A proline, the first of a back-to-back pair in a surface loop, is the landmark of this binding site. It belongs to a predicted DNA-binding protein with a PD1-like DNA-binding motif from Thermosyntropha, and the sequence here may be just one domain of it.

Target: MKYQEGQIGRVFVVNFEHGDDIIKELKALAENKNISSALVVILGALQSGHMVVGPQECTIPPLGLPFTFTDGREVLGIGTLFKGEDKKPSLHMHVAVGREDKVRVGCLRKDAEVYLTIEAVILELNGLRSMRAFNEEMQINLLTFNK

Starting design, a 68-residue minibinder: MTKKQKLKYAHDRVMEIEDNADEYSDKEIDAKLDAIRAFMKKELGDSSMPLYQKHKSNVEKFVALFRQ

A model of the two together, with the target as the first chain:
């Protein structure tokens, strides 16, 4: 286990409007407000999204199971935002998307379009020396702590 | 580029294929995989070809699942 201690900075309360792409809008907000690290919590509805809903097998490099939807779904989501190696926002967002009696849980990747509204709270995290960087052993980008 | 940067470049090209599988034809995906192979062979040498084969296999499996 590795960790850093920090504190909550600014708080953003966000209303995403119908048709907004929340992945693009969250990254744009992080750039425009110079948010380096954050917790993101969302609730509302999506009308489309591309997701990875688990691994097919627990391998390195990993192989994901794709899931795409174009129907309306309830959404609960939690994500972490850090700077990538290119110093741009890197969002890692997991969601539960529900419709009728079915729920899919996984990583939200793109084309995440709002149906009616999504409300979000963003808690900025200060005092961290962290980034999302490529890990050679695991062959993926991981949260990395700089000294 | 360091070895780590070259490995990251290959990883990022694989992720780009997977993230945009809905927009690429199979012919385009094959061409992108060939470009990754050529980059890895040139920049990382023959010892990287098992890792390339794993990347290729994973992309092909991912795309097959996506197109179901």
């Amino acid at each position: 286990m590795k960790y850093q201690e920090g504190q909550i900075g600014r708080v953003f309360v966000v209303n995403f409007e119908h048709g907004d792409d929340i992945i693009k809008e969250l990254k744009a907000l992080a750039e425009n407000k110079n948010i380096s690290s954050a917790l993101v919590v969302i609730l509302g509805a999506l009308q489309s999204g591309h997701m990875v809903v688990g691994p097919q097998e627990c391998t390195i490099p990993p192989l994901g199971l794709p899931f795409t939807f174009t129907d309306g779904r309830e959404v609960l989501g939690i994500g972490t935002l850090f700077k990538g190696e290119d110093k741009k926002p890197s969002l890692h967002m997991h969601v539960a998307v529900g419709r009728e009696d079915k729920v899919r849980v996984g990583c939200l990747r793109k084309d995440a379009e709002v149906y009616l509204t999504i409300e979000a709270v963003i808690l900025e995290l200060n005092g961290l020396r962290s980034m999302r960087a490529f890990n050679e052993e695991m062959q993926i980008n991981l949260l990395t702590f700089n000294k | 580029m360091t070895k780590k940067q070259k490995l990251k470049y290959a990883h990022d090209r694989v992720m780009e294929i997977e993230d945009n599988a809905d927009e690429y034809s199979d012919k385009e995906i094959d061409a992108k995989l060939d470009a990754i192979r050529a980059f890895m062979k040139k920049e990382l040498g023959d010892s990287s070809m098992p890792l390339y084969q794993k990347h290729k296999s994973n992309v092909e499996k991912f795309v097959a699942l996506f197109r179901q």

The structures are computed, not measured, and every verdict on binding comes from a predicted score for the interface.

The binder's first helix runs from the target's F134 to its charged R109 and K110. The third helix lies along the target's landmark proline, P61, and on past L63 to P66. Each trial makes its replacements in the best design so far.

## Trial 1: positions 58 and 65

The replacements are N to H at position 58 and L to R at position 65. The asparagine hydrogen-bonds to the target's P61 backbone and touches L63, while the leucine rests on target P66. The variant ranks about the same, so the starting design stays. Histidine keeps the packing but loses the hydrogen bond, and arginine reaches additional target residues, Q56 and L65. Gains and losses may cancel.

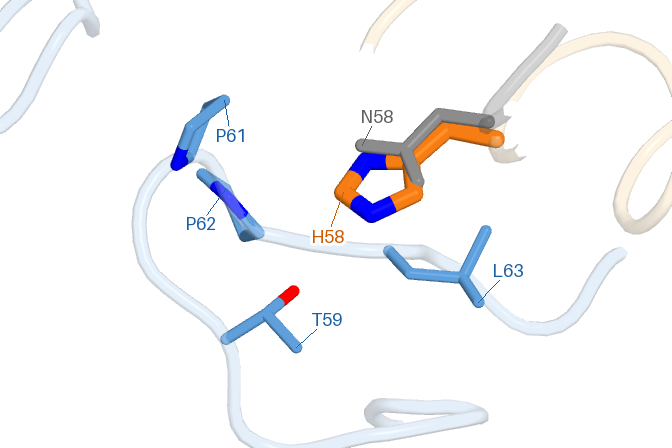
N to H at position 58 beside target P61 and L63, with the old side chain gray, the new one orange and target residues blue. In every panel, a dashed line is a polar contact in that particular model; the discussion ignores those that don't recur across predictions.

## Trial 2: position 58

Next is N to Q at position 58, the asparagine against target P61 and L63. This design is expected to be a far stronger binder and becomes the best so far. Glutamine keeps those contacts and adds a backbone hydrogen bond with target Q56. Its extra carbon probably lets the amide hold the loop at a more comfortable distance. Elsewhere, binder E18 gains a salt bridge with target R109, while binder K3 loses its bridge to target E136.

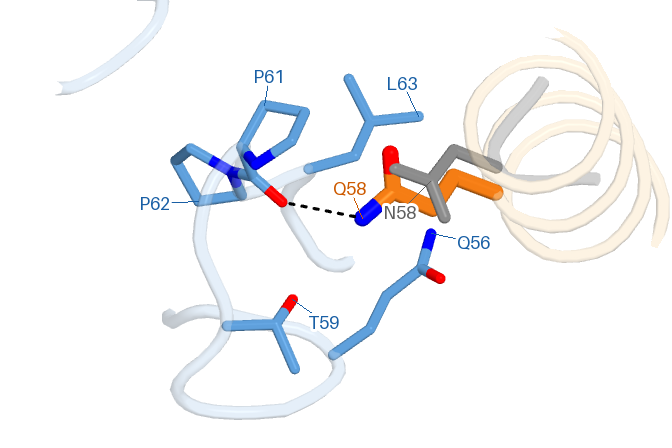
N to Q at position 58, with target Q56, P61 and L63.

## Trial 3: positions 58 and 62

Q to N at position 58 restores the shorter amide at the target's loop, and F to Q at position 62 removes a ring lying on target G64 and P66. The pair underperforms badly in silico. No reliable bound arrangement emerges, and this trial alone cannot divide the blame.

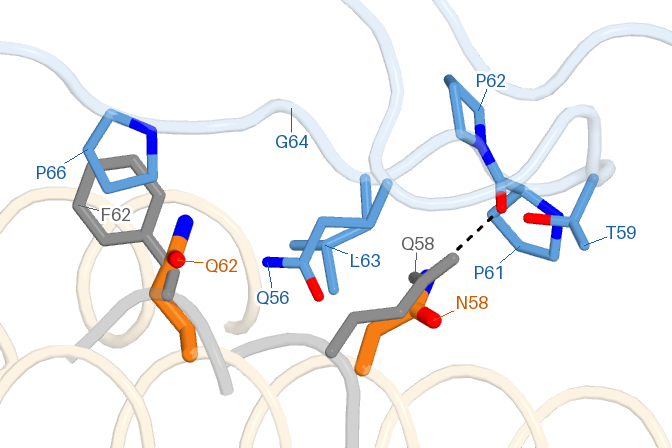
Q to N at position 58 and F to Q at position 62, near target P61, G64 and P66.

## Trial 4: position 62

Now F to Q at position 62 stands alone, again taking the ring off target G64 and P66. It ranks far worse, with the binder's placement uncertain. Glycine and proline offer a shallow surface that suits a flat aromatic ring, and a flexible polar amide is probably a poor substitute.

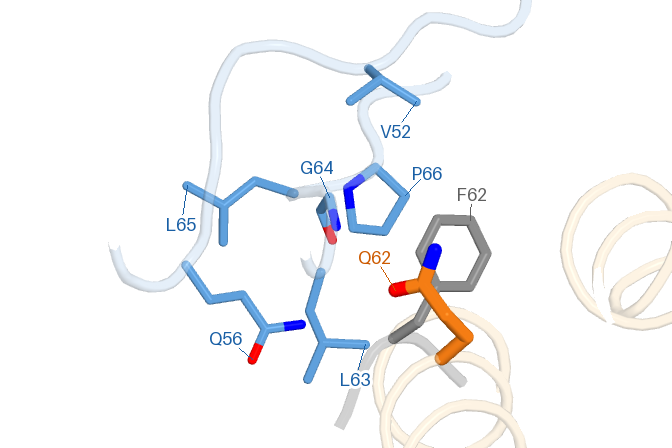
F to Q at position 62, with target G64 and P66.

## Trial 5: positions 15, 18 and 22

This trial combines M to L at position 15, E to I at position 18 and D to E at position 22. The methionine grazes target L63, the glutamate pairs with R109, and the aspartate contacts H50 and pairs with K110. The result is a much poorer predicted binder. With no trustworthy model of the complex, disturbed charge pairing is only one possible cause.

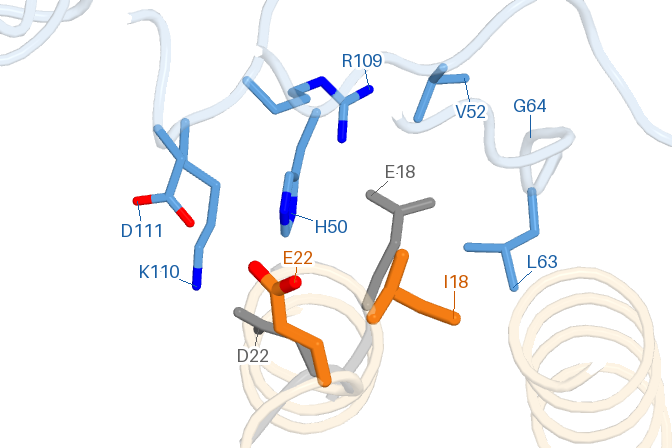
E to I at position 18 and D to E at position 22, laid onto the earlier design's pose near target H50, R109 and K110.

## Trial 6: positions 7, 22 and 23

Here the replacements are L to F at position 7, D to L at position 22 and E to A at position 23. The leucine sits against target F134 and E136, and both acids form salt bridges with target K110. By the score, the variant is far inferior, and its docking is unresolved. Stripping K110 of these partners could be costly, though the bulkier ring might also crowd the interface.

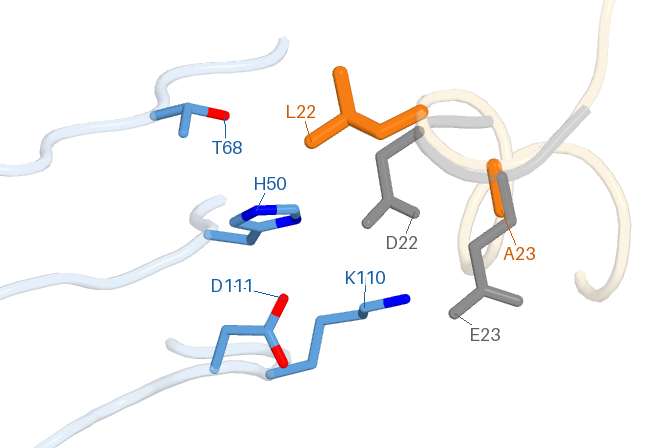
D to L at position 22 and E to A at position 23, laid onto the earlier design's pose by target H50 and K110.

## Trial 7: position 8

K to N at position 8 alters a lysine that lies against target F134 and forms a salt bridge with E85. A much weaker binder is expected, and the prediction settles on no clear complex. Lysine offers both a greasy stem and a positive tip, and short, neutral asparagine likely replaces neither.

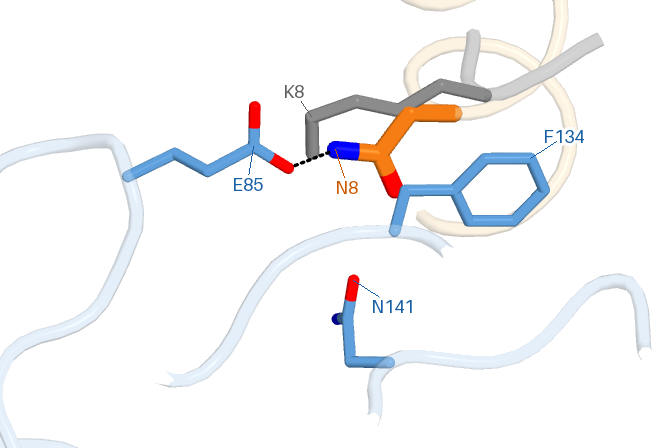
K to N at position 8, with target E85 and F134.

## Trial 8: positions 8 and 51

K to E at position 8 reverses the charge facing target E85, and L to F at position 51 enlarges a residue resting on target P61. Together they rank far worse, without a dependable binding position. Repulsion from E85 would fit the previous trial's suggestion that this spot favors a positive charge, but the phenylalanine may contribute.

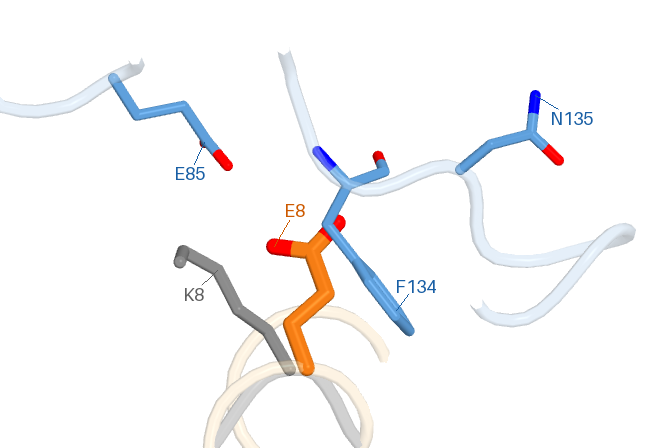
K to E at position 8, laid onto the earlier design's pose beside target E85 and F134.

## Trial 9: positions 62 and 66

F to Y at position 62 comes with F to D at position 66. Both old rings touch target P66, the first also meeting G64 and the second H50. The variant outperforms the best design so far in silico, and both replacements carry forward. Tyrosine stays on P66, touches L63 and hydrogen-bonds to H50, while aspartate still contacts P66. Keeping a ring at position 62 while adding a hydroxyl may help, but neither replacement is tested alone.

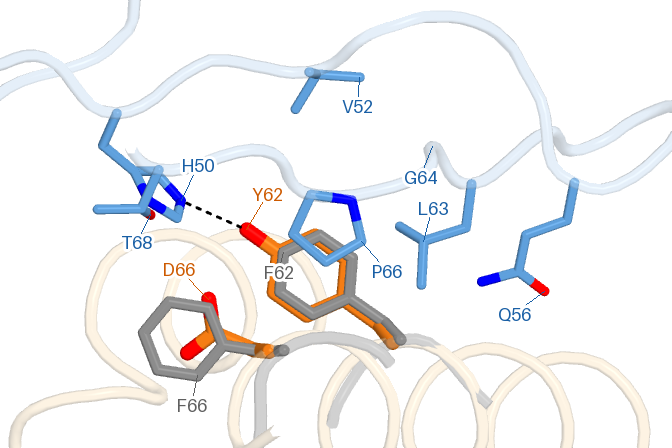
F to Y at position 62 and F to D at position 66, with target H50, L63 and P66.

## Trial 10: positions 18, 19 and 50

The replacements are E to Q at position 18, D to E at position 19 and P to E at position 50. The glutamate pairs with target R109, the aspartate has a backbone hydrogen bond with target K110, and the proline makes no lasting contact. This is a far poorer predicted binder, with no convincing placement. The fit around R109 and K110 may be disturbed.

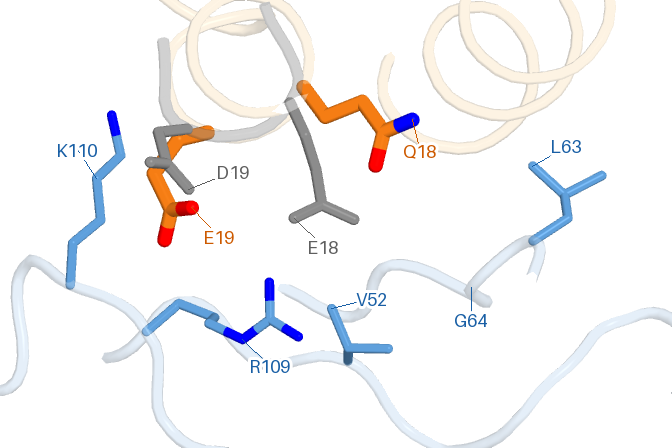
E to Q at position 18 and D to E at position 19, near target R109 and K110.

## Trial 11: positions 20 and 55

N to W at position 20 and H to Y at position 55 enlarge residues that only brush target K110 and P61, respectively. The design ranks much worse. Tryptophan remains marginal, while tyrosine settles against P61. Although the first helix gains contacts, binder Q58 loses its hydrogen bond to the P61 backbone, so the added bulk may shift a more valuable interaction.

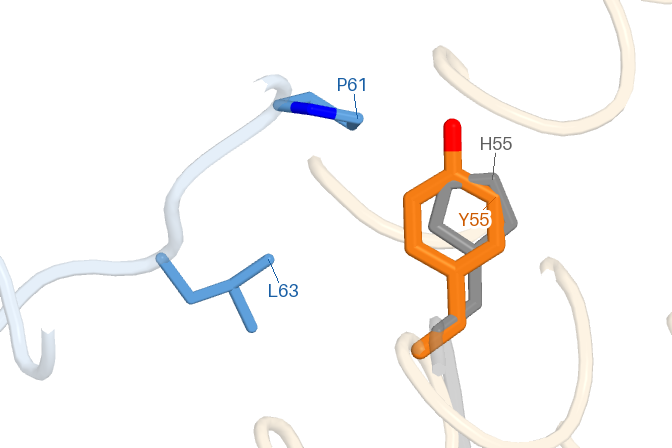
H to Y at position 55, with target P61 and L63.

## Trial 12: positions 4, 62 and 66

This variant has K to R at position 4, Y to R at position 62 and D to A at position 66. The lysine lies on target F134 and E136, the tyrosine spans H50, L63 and P66, and the aspartate touches P66. It is greatly inferior by the score and yields no reliable complex. Losing the ring at position 62 is a plausible cause, as in trial 4.

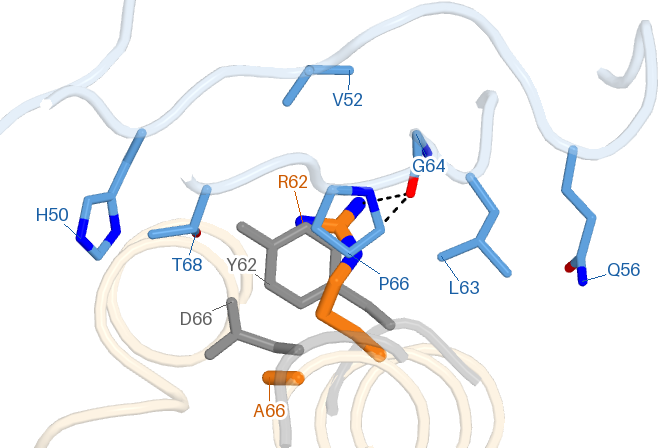
Y to R at position 62 and D to A at position 66, near target H50 and P66.

## Trial 13: positions 14 and 62

V to I at position 14 extends a residue skimming target L63, and Y to V at position 62 shrinks the one covering target P66. The pair underperforms heavily in silico, leaving the binding arrangement in doubt. Valine is hydrophobic but probably too small to stand in for a ring, although the isoleucine cannot be cleared.

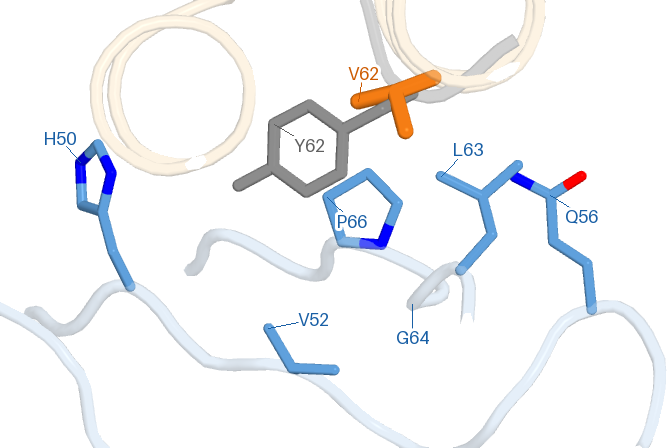
Y to V at position 62, with target H50, L63 and P66.

## Trial 14: positions 51, 54 and 58

L to W at position 51, K to H at position 54 and Q to L at position 58 all change residues contacting target P61. The lysine also hydrogen-bonds to the target's I60 backbone. The variant is expected to bind far more weakly, and its position is unclear. Leucine's side chain cannot hydrogen-bond as glutamine's does, and the new rings may fit the loop poorly.

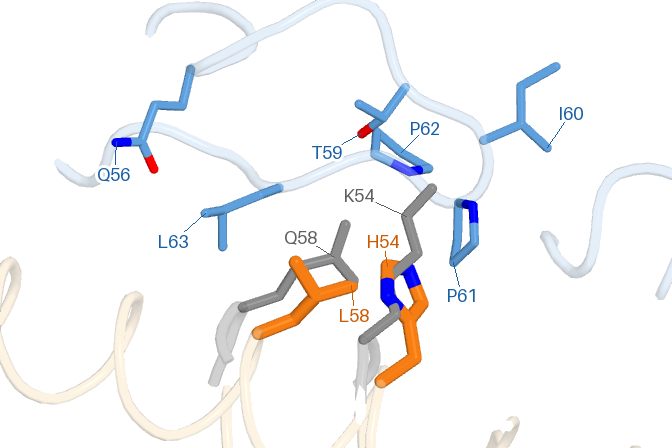
K to H at position 54 and Q to L at position 58, beside target I60, P61 and L63.

## Trial 15: positions 4 and 66

K to L at position 4 removes a charge beside target F134 and E136, and D to N at position 66 removes another beside target P66. The design ranks far worse, with no credible docking. Lysine's attraction to E136 may matter, but neither old residue forms a salt bridge, and the contacts do not explain so large a drop.

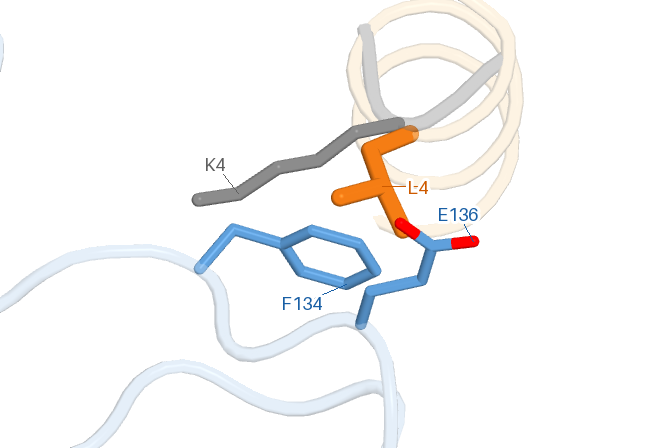
K to L at position 4, laid onto the earlier design's pose by target F134 and E136.

## Trial 16: positions 10, 18 and 50

A to V at position 10 joins E to Q at position 18 and P to E at position 50. Of the old residues, only the glutamate has a steady contact, its salt bridge with target R109. The result is a better predicted binder, and all three replacements are kept.

Positions 10 and 50 still make no steady contact, and glutamine only grazes the target. Binder D19 takes over the bridge to R109, while binder Y62 loses its hydrogen bond to target H50. These shifts do not clearly explain the gain. Trial 10 shares the replacements at 18 and 50, which casts suspicion on its D to E at position 19, unless the valine is what rescues them here.

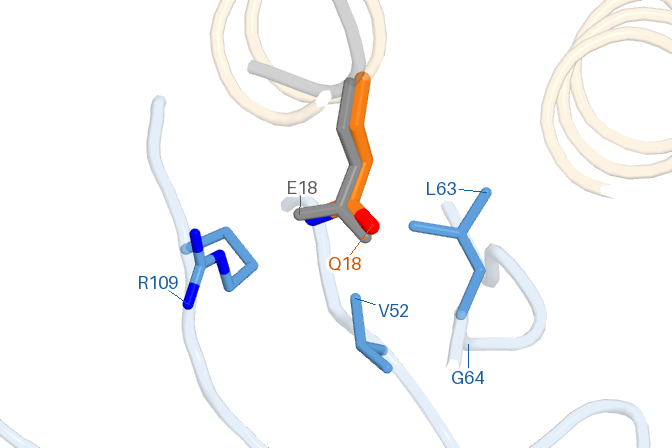
E to Q at position 18, with target V52, L63, G64 and R109.

## The final design

The design from trial 16 is the best overall. It ranks far better than the start and has a confidently predicted interface, carrying V10, Q18, E50, Q58, Y62 and D66 as its replacements.

Final sequence: MTKKQKLKYVHDRVMEIQDNADEYSDKEIDAKLDAIRAFMKKELGDSSMELYQKHKSQVEKYVALDRQ

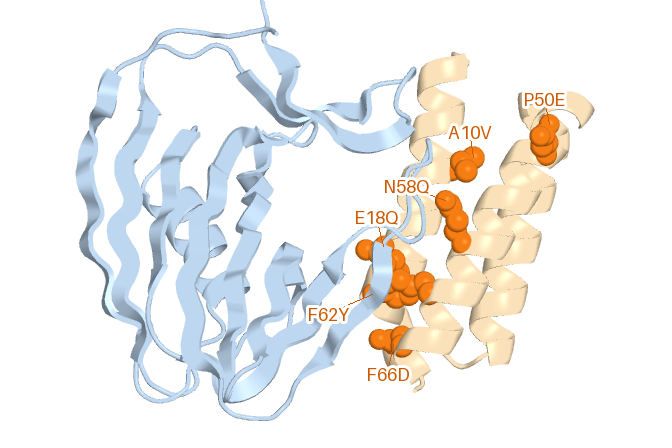
The whole final complex, with the target pale blue, the binder pale orange and side chains that differ from the start as orange spheres.

## What this target wants

Along the third helix, the predictions favor glutamine at binder position 58 to hydrogen-bond with the target's P61 backbone, flanked by binder L51 and K54. They favor an aromatic ring at position 62, phenylalanine or tyrosine, over target G64 and P66. Position 66 can do without its ring, at least alongside that tyrosine.

Along the first helix, they favor a long, positive side chain at position 8 for target E85 and F134, with binder K4, L7 and H11 also gathered around F134. Aspartates at 19 and 22 pair with target R109 and K110 in the final model.

The clearest things to avoid, by these predictions, are losing the ring at 62 or the lysine at 8, and shortening the amide at 58. Adding bulk around target P61 and altering the aspartates also look risky, though that evidence comes only from combined replacements.